# A small helical binder on catalase: reading the interface one edit at a time

The target is a bacterial catalase, perhaps only one domain of it. Every structure and every outcome below is computed, not measured, so whether any of these designs really binds is unknown.

Target sequence: MFHPIRHFITITKHRNEVIRLCIKAGIGLQGLFHDLSKYSPTEFIPGAKYYTGKESPNNGERRETGYSLAWMHHKGRNKHHFEFWYDYDMKTKKIVPMDMPDRYIKEMFCDRVAASKTYNKKSYTQEAPLLYLTKSTAHEKMTETTYKKLLFLLKKLAKDGEKETLRFMRHCKELPTE
Starting binder, 71 residues: NKKKRRKIRRRELLKIVEDFFAGSFEYFVDRVFDRFFSSGDNSEEEFKDLKQQVKEYLESLANSDDDDDYF

Here is the predicted structure of the unmutated complex.
């Protein structure tokens, strides 16, 4: 069933929360451009078609067609997704993950926190993004450095809370791996 | 002749993307291909290997569920 209004509201509320977090983390200008591709026809139409309110519409598209073109389009264009940072390594002659710049790791953090709030709603806890990361296969798909930096931020979120973690992100020169 | 071969090989890589993803990864293919040429690995066998790796990577992304649980 087609739900363009509900999908539009959902992605816009998500984007607004990411912008709020990014401003506090010191990357507000970057945050203004977050997820604009979701309003393109390639991503929006499947998003409205497979909208449920309980999970990503990309899952519904994947179940019906075998993969999600909307999600593939999104990952191929958005630097805050680690899949964007795959490249050909001239030494090993293999396509491998590359380190993400810190400013995009910060945006990835904000994105994951906002998404966790959207789908967990009243069940959201400051530990939820950390638990999601550690239960996923994301470690196998990132460089060790990228994973450790994201893990550090999510552990800090779980321990010290959102305000202190965002303040740390605003003022640090380089994200720690430990 | 090298320029012509480079254009043909680029088109072949982009065709892989077009078959599955309607140009969604055009920038990825261009970036990977430029690095391949910079490495000096221009043999037909090395290019066949590159095509296979691009295909396998894109297929792995298409089958990945892990990042979608929230959106």
């Amino acid at each position: 069933m087609f739900h363009p209004i509900r999908h539009f509201i959902t992605i816009t509320k998500h984007r607004n929360e990411v912008i709020r977090l990014c401003i506090k983390a010191g990357i507000g200008l970057q945050g203004l451009f977050h997820d604009l591709s979701k309003y393109s026809p390639t991503e929006f139409i499947p998003g409205a078609k497979y909208y449920t309110g309980k999970e990503s519409p990309n899952n519904g598209e994947r179940r019906e067609t075998g993969y999600s073109l909307a999600w593939m389009h999104h990952k191929g264009r958005n630097k805050h997704h680690f899949e964007f940072w795959y490249d050909y390594d001239m030494k090993t002659k293999k396509i491998v993950p590359m380190d993400m710049p810190d400013r995009y790791i910060k945006e990835m953090f904000c994105d994951r926190v906002a998404a966790s709030k959207t789908y967990n709603k009243k069940s959201y806890t400051q530990e939820a993004p950390l638990l999601y990361l550690t239960k996923s296969t994301a470690h196998e798909k990132m460089t060790e450095t990228t994973y450790k930096k994201l893990l550090f931020l999510l552990k800090k979120l779980a321990k010290d809370g959102e305000k202190e973690t965002l303040r740390f992100m605003r003022h640090c020169k380089e994200l720690p791996t430990e | 002749n090298k320029k012509k071969r480079r254009k043909i090989r680029r088109r072949e890589l982009l065709k892989i993307v077009e078959d599955f993803f309607a140009g969604s990864f055009e920038y990825f293919v261009d970036r990977v291909f430029d690095r391949f040429f910079s490495s000096g690995d221009n043999s037909e066998e090395e290019f066949k290997d590159l095509k296979q790796q691009v295909k396998e990577y894109l297929e792995s992304l298409a089958n990945s569920d892990d990042d979608d649980d929230y959106f």

The binder meets the target in two regions. Its second and third helices lie over the target's strands, residues Tyr86 to Tyr88 and Lys93 to Ile95. There the binder's Phe28, Val32, Phe36 and Leu50 supply greasy contacts, its Arg31 and Arg35 form salt bridges with the target's Asp87, and its Gln53 hydrogen-bonds to the backbone of Lys93 and Ile95. The loop before the second helix reaches target residues Met72, His73 and Gly76.

The binder's C-terminal tail, a run of aspartates ending in Tyr70 and Phe71, lies along target helices that offer Arg112, Tyr119, Tyr132 and Lys141. Basic and aromatic residues are therefore both within its reach.

## The acidic tail

Phe71 is the binder's last residue. What happens when it becomes polar, as Phe71Gln?

Result: the variant is predicted to bind about as well as the starting design, which stays the current lead. Phe71 packs against the target's Thr10, Ile11, His14, Thr118 and Tyr119, while Gln71 only grazes Ala115 and Tyr119. The binder's Ala62 and Asp66 also lose contacts. The contacts don't explain why so much loss costs so little.

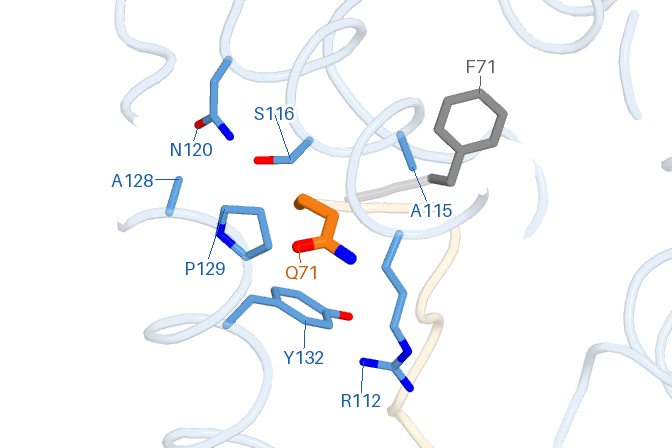
Phe71Gln, with the old side chain in gray, the new one in orange and target residues in blue, including Ala115 and Tyr132. Each close-up shows one of several predicted models, with close polar atoms joined by dashes; only those that persist from model to model count as bonds in the text.

The next variant joins a third-helix edit to a tail edit, Tyr57Leu/Asp69Ser. Does the pair change the prediction?

Result: there is no clear change by the model, and the current lead stands. Tyr57 hydrogen-bonds to the backbone of the target's Glu83 and packs on Tyr86; Leu57 keeps only the packing. Position 69 makes slight contacts before and after. The binder's Leu50, Leu61 and Ala62 each gain a contact, which may offset the lost hydrogen bond.

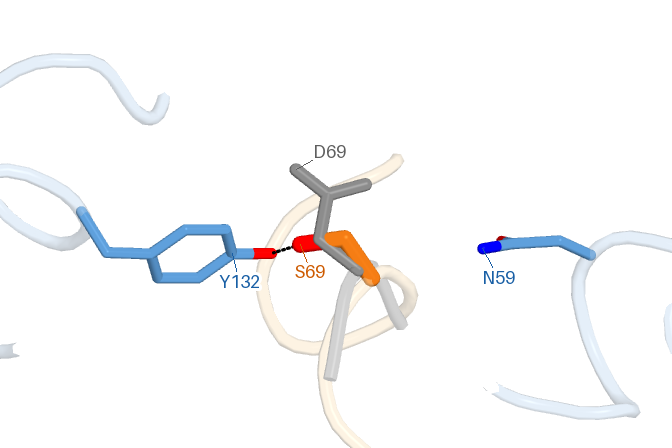
Asp69Ser, shown with the target's Asn59 and Tyr132.

Asp65 begins the aspartate run and Tyr70 sits near its end. How does Asp65Pro/Tyr70Asp fare?

Result: the variant is predicted to bind more tightly, and becomes the current lead. Position 65 has no steady target contact in either form. Tyr70 packs on the target's Ala115, Ser116, Tyr119 and Tyr132; Asp70 gives that up for a hydrogen bond to Asn58. A polar side chain plausibly suits that polar neighbor, but the two edits came together, so neither can be credited alone.

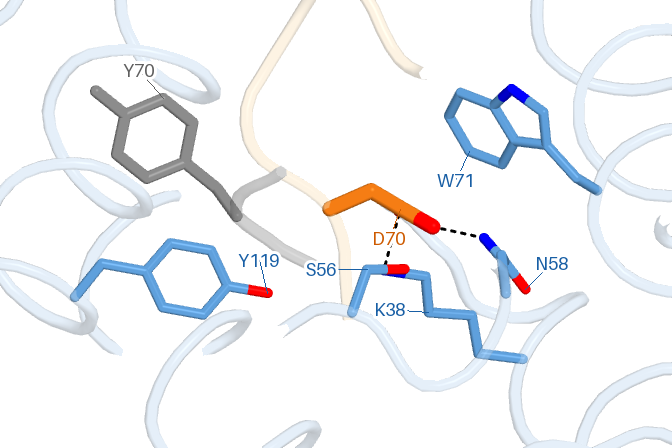
Tyr70Asp, shown with the target's Asn58, Trp71 and Tyr119.

From this new lead, Asp69 in the tail becomes a rigid, uncharged residue. What does Asp69Pro do?

Result: predicted binding holds level, and the lead is kept. Asp69 has no steady contact, whereas Pro69 packs on the target's Arg112. In exchange, the neighboring Asp68 loses its own packing on Arg112, and the binder's Ala62 lets go of Met72. One contact seems to have replaced another, which would fit the flat outcome.

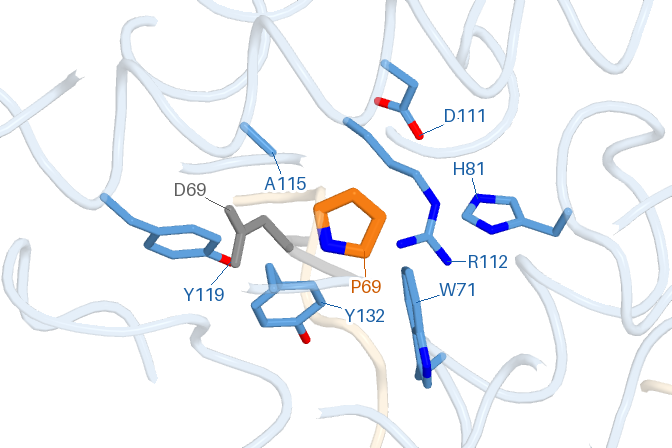
Asp69Pro, shown with the target's Arg112, Tyr119 and Tyr132.

Ala22 lies in the loop before the second helix, and Asp68 in the tail. Is Ala22Tyr/Asp68Leu a good exchange?

Result: this variant is less likely to bind, by the model, and is set aside. Position 22 makes no steady contact as Ala or as Tyr. Asp68 hydrogen-bonds to the target's His81 and packs on Arg112; Leu68 instead packs on Tyr132, with a backbone hydrogen bond to it. Leu has no charge to offer basic Arg112, a possible reason, though the pair leaves Tyr22's share open.

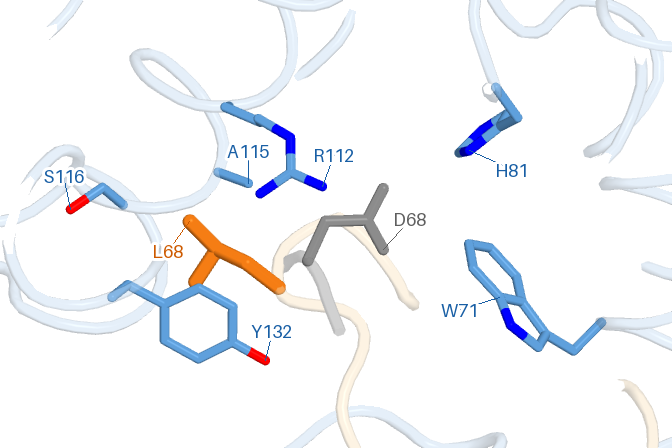
Asp68Leu, shown with the target's His81, Arg112 and Tyr132.

One step back along the tail is Asp67. With aromatic residues close by on the target, what does Asp67Tyr do?

Result: the edit is predicted to diminish binding, so the lead is unchanged. Asp67 touches the target's Tyr132 only lightly; the new tyrosine packs on it and adds a backbone hydrogen bond. The binder's Asp69 also gains a salt bridge with the target's Arg62, while Asp68 loses Arg112. More contact does not mean a better prediction here, perhaps because the bulky ring gives up a negative charge.

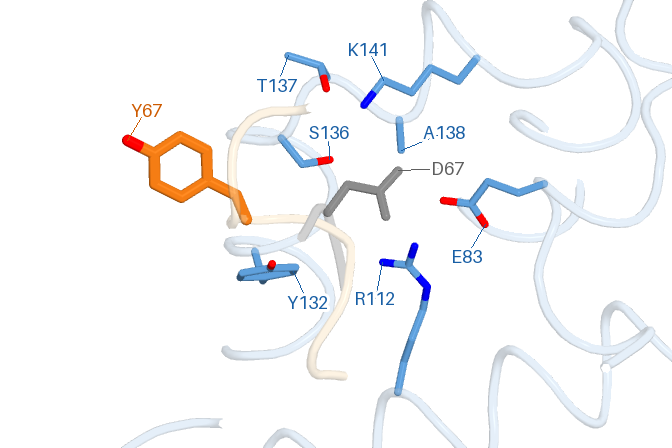
Asp67Tyr, shown with the target's Arg112, Tyr132 and Lys141.

Does a different aromatic residue behave differently at the same place, as Asp67Trp?

Result: this variant too is predicted to bind more weakly, and the lead stays. Trp67 packs on the target's Tyr132 and makes a backbone hydrogen bond to it, much as tyrosine did. The same inference applies: an uncharged ring is a poor stand-in for the small acid.

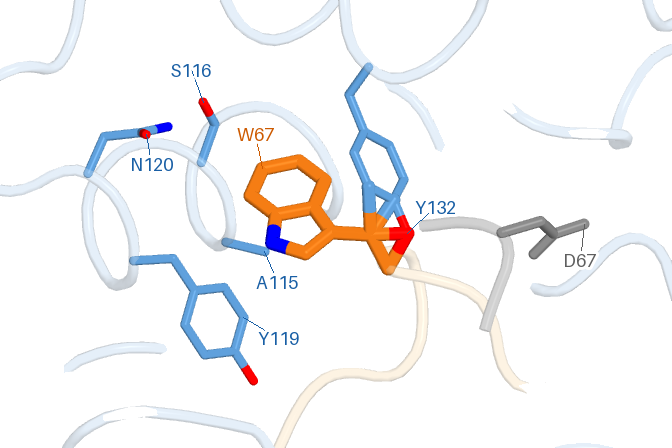
Asp67Trp, shown with the target's Ala115, Tyr119 and Tyr132.

Ser24 lies in the loop before the second helix. Asp69Pro now returns with a partner, as Ser24Ala/Asp69Pro. Does the company matter?

Result: the model sees no real difference from the lead, which remains. Ser24 packs on the target's His73; Ala24 packs on Met72 as well and adds a backbone hydrogen bond to Arg77. Pro69 packs on Tyr132. Asp69Pro alone was also neutral, so the added Ser24Ala shows no clear effect here, despite its extra contacts.

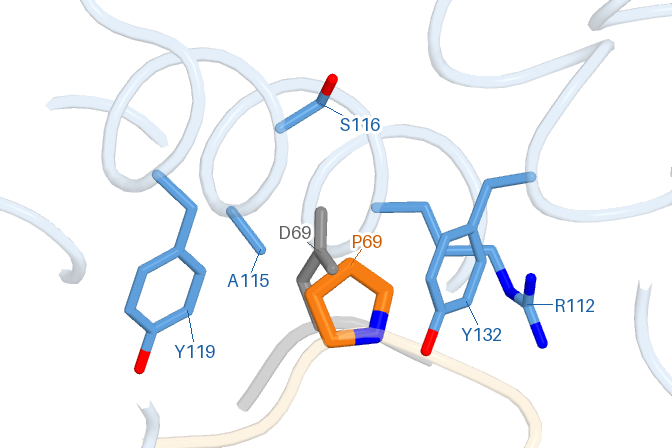
Asp69Pro from the Ser24Ala/Asp69Pro variant, shown with the target's Arg112, Tyr119 and Tyr132.

What if position 67 keeps its charge on a longer side chain while position 69 loses its own, as Asp67Glu/Asp69Ala?

Result: the variant is less likely to bind, by the model, and is not carried forward. Glu67 gains hydrogen bonds to the target's Thr137 and a backbone one to Tyr132. Ala69 packs on Tyr119 and Tyr132, with backbone hydrogen bonds to both. Only Asp68's packing on Arg112 is lost. These contacts don't explain the decline, and the pair hides which edit is responsible.

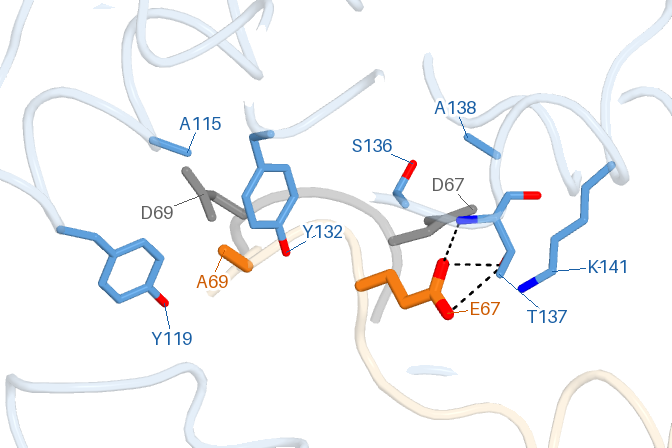
Asp67Glu/Asp69Ala, shown with the target's Tyr119, Tyr132 and Thr137.

## The helices over the strands

Phe28 sits on the second helix, facing the target's strands. Does it help to trade its ring for a flexible chain, as Phe28Met?

Result: the edit is predicted to boost binding, and the variant becomes the current lead. Phe28 packs on the target's Tyr86 and Ile95, while Met28 makes only light contact with Phe84 and Tyr86. Nearby, however, the binder's Ala22 now packs on Leu69, and Ser24 hydrogen-bonds to the backbone of His73. A slimmer side chain may let its neighbors settle better.

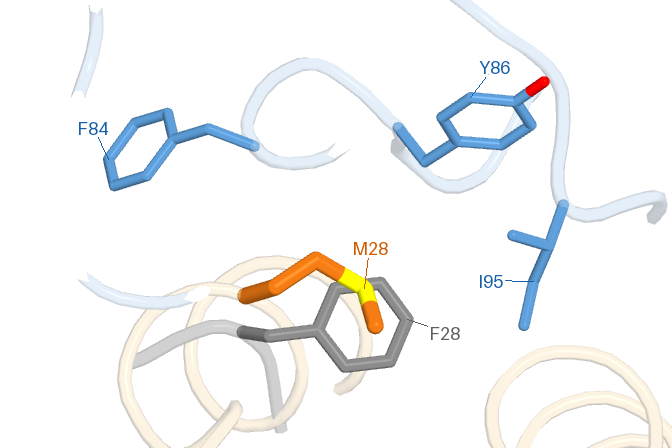
Phe28Met, shown with the target's Phe84, Tyr86 and Ile95.

Tyr57, on the third helix, is back at its original identity in the lead. What does a long, positive side chain do there, as Tyr57Arg?

Result: the variant is more likely to bind, by the model, and takes over as the lead. Arg57 loses the hydrogen bond to the backbone of the target's Glu83 but still packs on Tyr86. Elsewhere, the binder's Arg31 loses its salt bridge with Asp87, and Ala62 regains Met72. Leu57 kept the same packing without a gain, so a positive charge against the aromatic ring may be what helps.

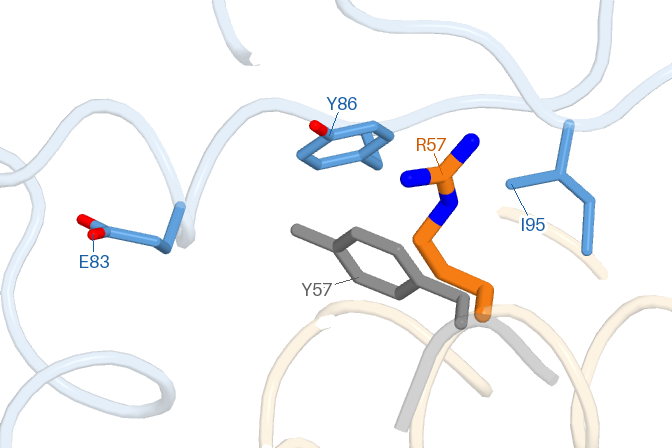
Tyr57Arg, shown with the target's Glu83, Tyr86 and Ile95.

## The first loop and the way into the tail

Ala62 ends the third helix. How does the lead respond to two methionines, as Ala62Met/Asp68Met?

Result: the pair is predicted to diminish binding, and the lead is kept. Met62 packs on the target's Tyr67 and Met72, just as Ala62 does. At position 68, Asp's salt bridge with Lys75 gives way to Met packing on Ala115, Ser116, Tyr119 and Tyr132. The lost charge pairing is a likely reason, in line with the earlier leucine variant, although both were paired edits.

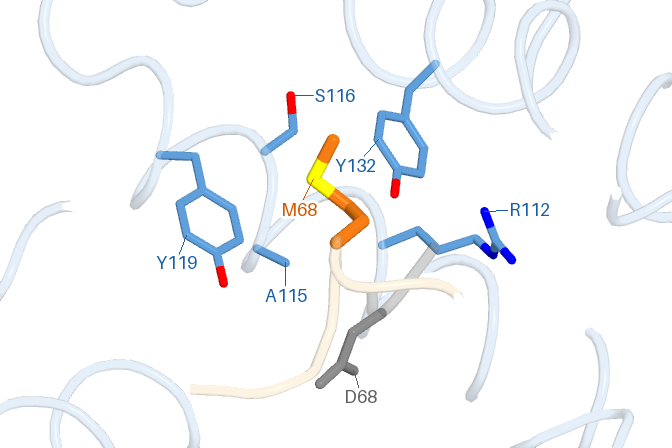
Asp68Met, shown with the target's Arg112, Tyr119 and Tyr132.

Tyr27 lies near the start of the second helix. What follows from making it acidic, as Tyr27Glu?

Result: the variant is predicted to bind far more weakly, and the lead keeps its tyrosine. Tyr27 packs on the target's Arg77 and Phe84. With Glu27, the model no longer settles on a placement it trusts, so there are no dependable new contacts to read and the cause stays open.

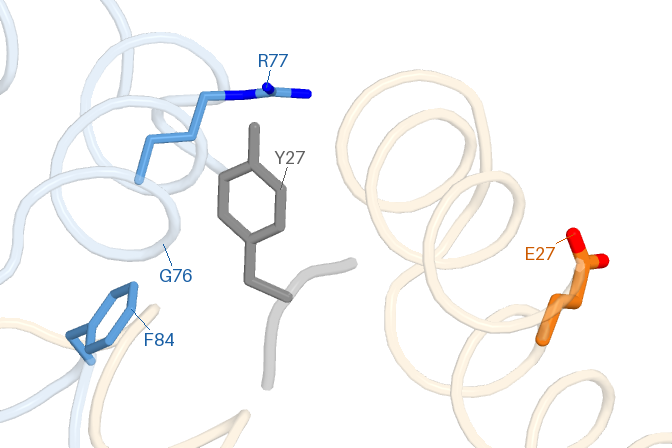
Tyr27Glu, laid onto the earlier design's pose, with the target's Gly76, Arg77 and Phe84.

Position 62 is tried again, together with the loop just after it, as Ala62Arg/Ser64Asn. Does this pair do better or worse than the lead?

Result: it is predicted to bind more tightly, and becomes the current lead. Arg62 packs on the target's Tyr67 and Met72, the same residues Ala62 reaches. Ser64's side-chain hydrogen bond to Lys141 becomes a backbone one from Asn64. A longer side chain may cover Tyr67 and Met72 more fully, but the contacts change little and the edits were not separated.

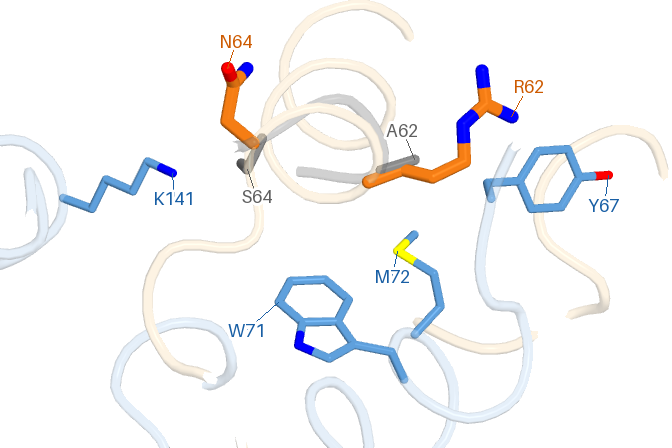
Ala62Arg/Ser64Asn, shown with the target's Tyr67, Met72 and Lys141.

Tyr27Glu comes back, this time beside a loop edit, as Ser24Ala/Tyr27Glu. Is the outcome the same as before?

Result: no, this variant is more likely to bind, by the model, and replaces the lead. Ala24 packs on the target's Met72 but no longer on His73; Glu27 packs on Phe84 but no longer on Arg77. Fewer contacts cannot explain a gain. The new partner Ala24, or the Arg62 and Asn64 already in place, may make Glu27 tolerable, but no variant tells these apart.

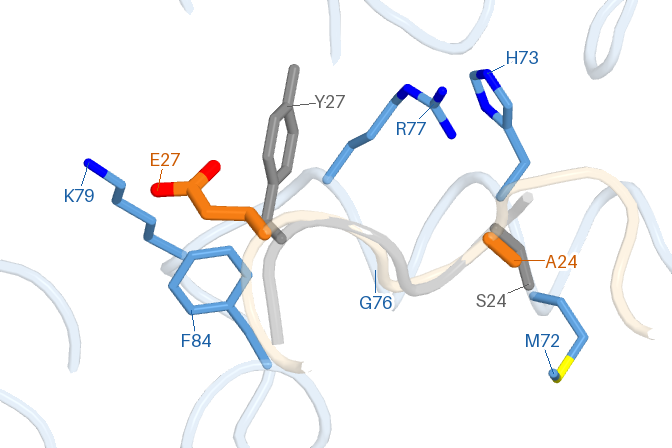
Ser24Ala/Tyr27Glu, shown with the target's Met72, Arg77 and Phe84.

That last variant is the overall best, and it is predicted to bind far more tightly than the starting design.

Final binder: NKKKRRKIRRRELLKIVEDFFAGAFEEMVDRVFDRFFSSGDNSEEEFKDLKQQVKERLESLRNNPDDDDDF

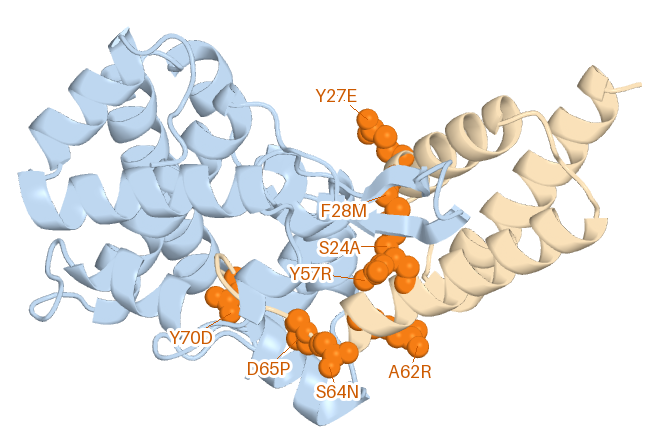
The whole final complex, with the target in pale blue, the binder in pale orange and the side chains that differ from the start as orange spheres.

## What this target wants from a binder

The predictions favor two cooperating regions. Over the strands, the final design keeps Val32, Phe36 and Leu50 against the target's Tyr88, Arg35 in a salt bridge with Asp87, and Gln53 hydrogen-bonded to the backbone of Lys93 and Ile95. None of these was edited, so their value is inferred from their contacts. Position 28 favors slim, flexible Met over Phe, and position 57 favors Arg, with Tyr and Leu about level.

In the tail, the predictions favor small acids at positions 67 and 68. In the final model, Asp66, Asp67 and Asp68 form salt bridges with the target's Lys141, Arg62 and Arg112. Aromatic residues at 67 are best avoided, as are, more tentatively, greasy ones at 68. Position 69 is more forgiving: Pro is neutral there, and the final Asp69 sits close to the target's like-charged Asp111.

Some lessons stay provisional. Pro65 with Asp70, and Arg62 with Asn64, helped only as pairs. Glu27 is risky by itself and worked only in a changed setting. Phe71 makes many contacts, yet Gln replaced it in the starting design at no clear cost. Across the whole interface, added contacts alone are a poor guide; a side chain whose charge and size suit its neighbors is the better bet.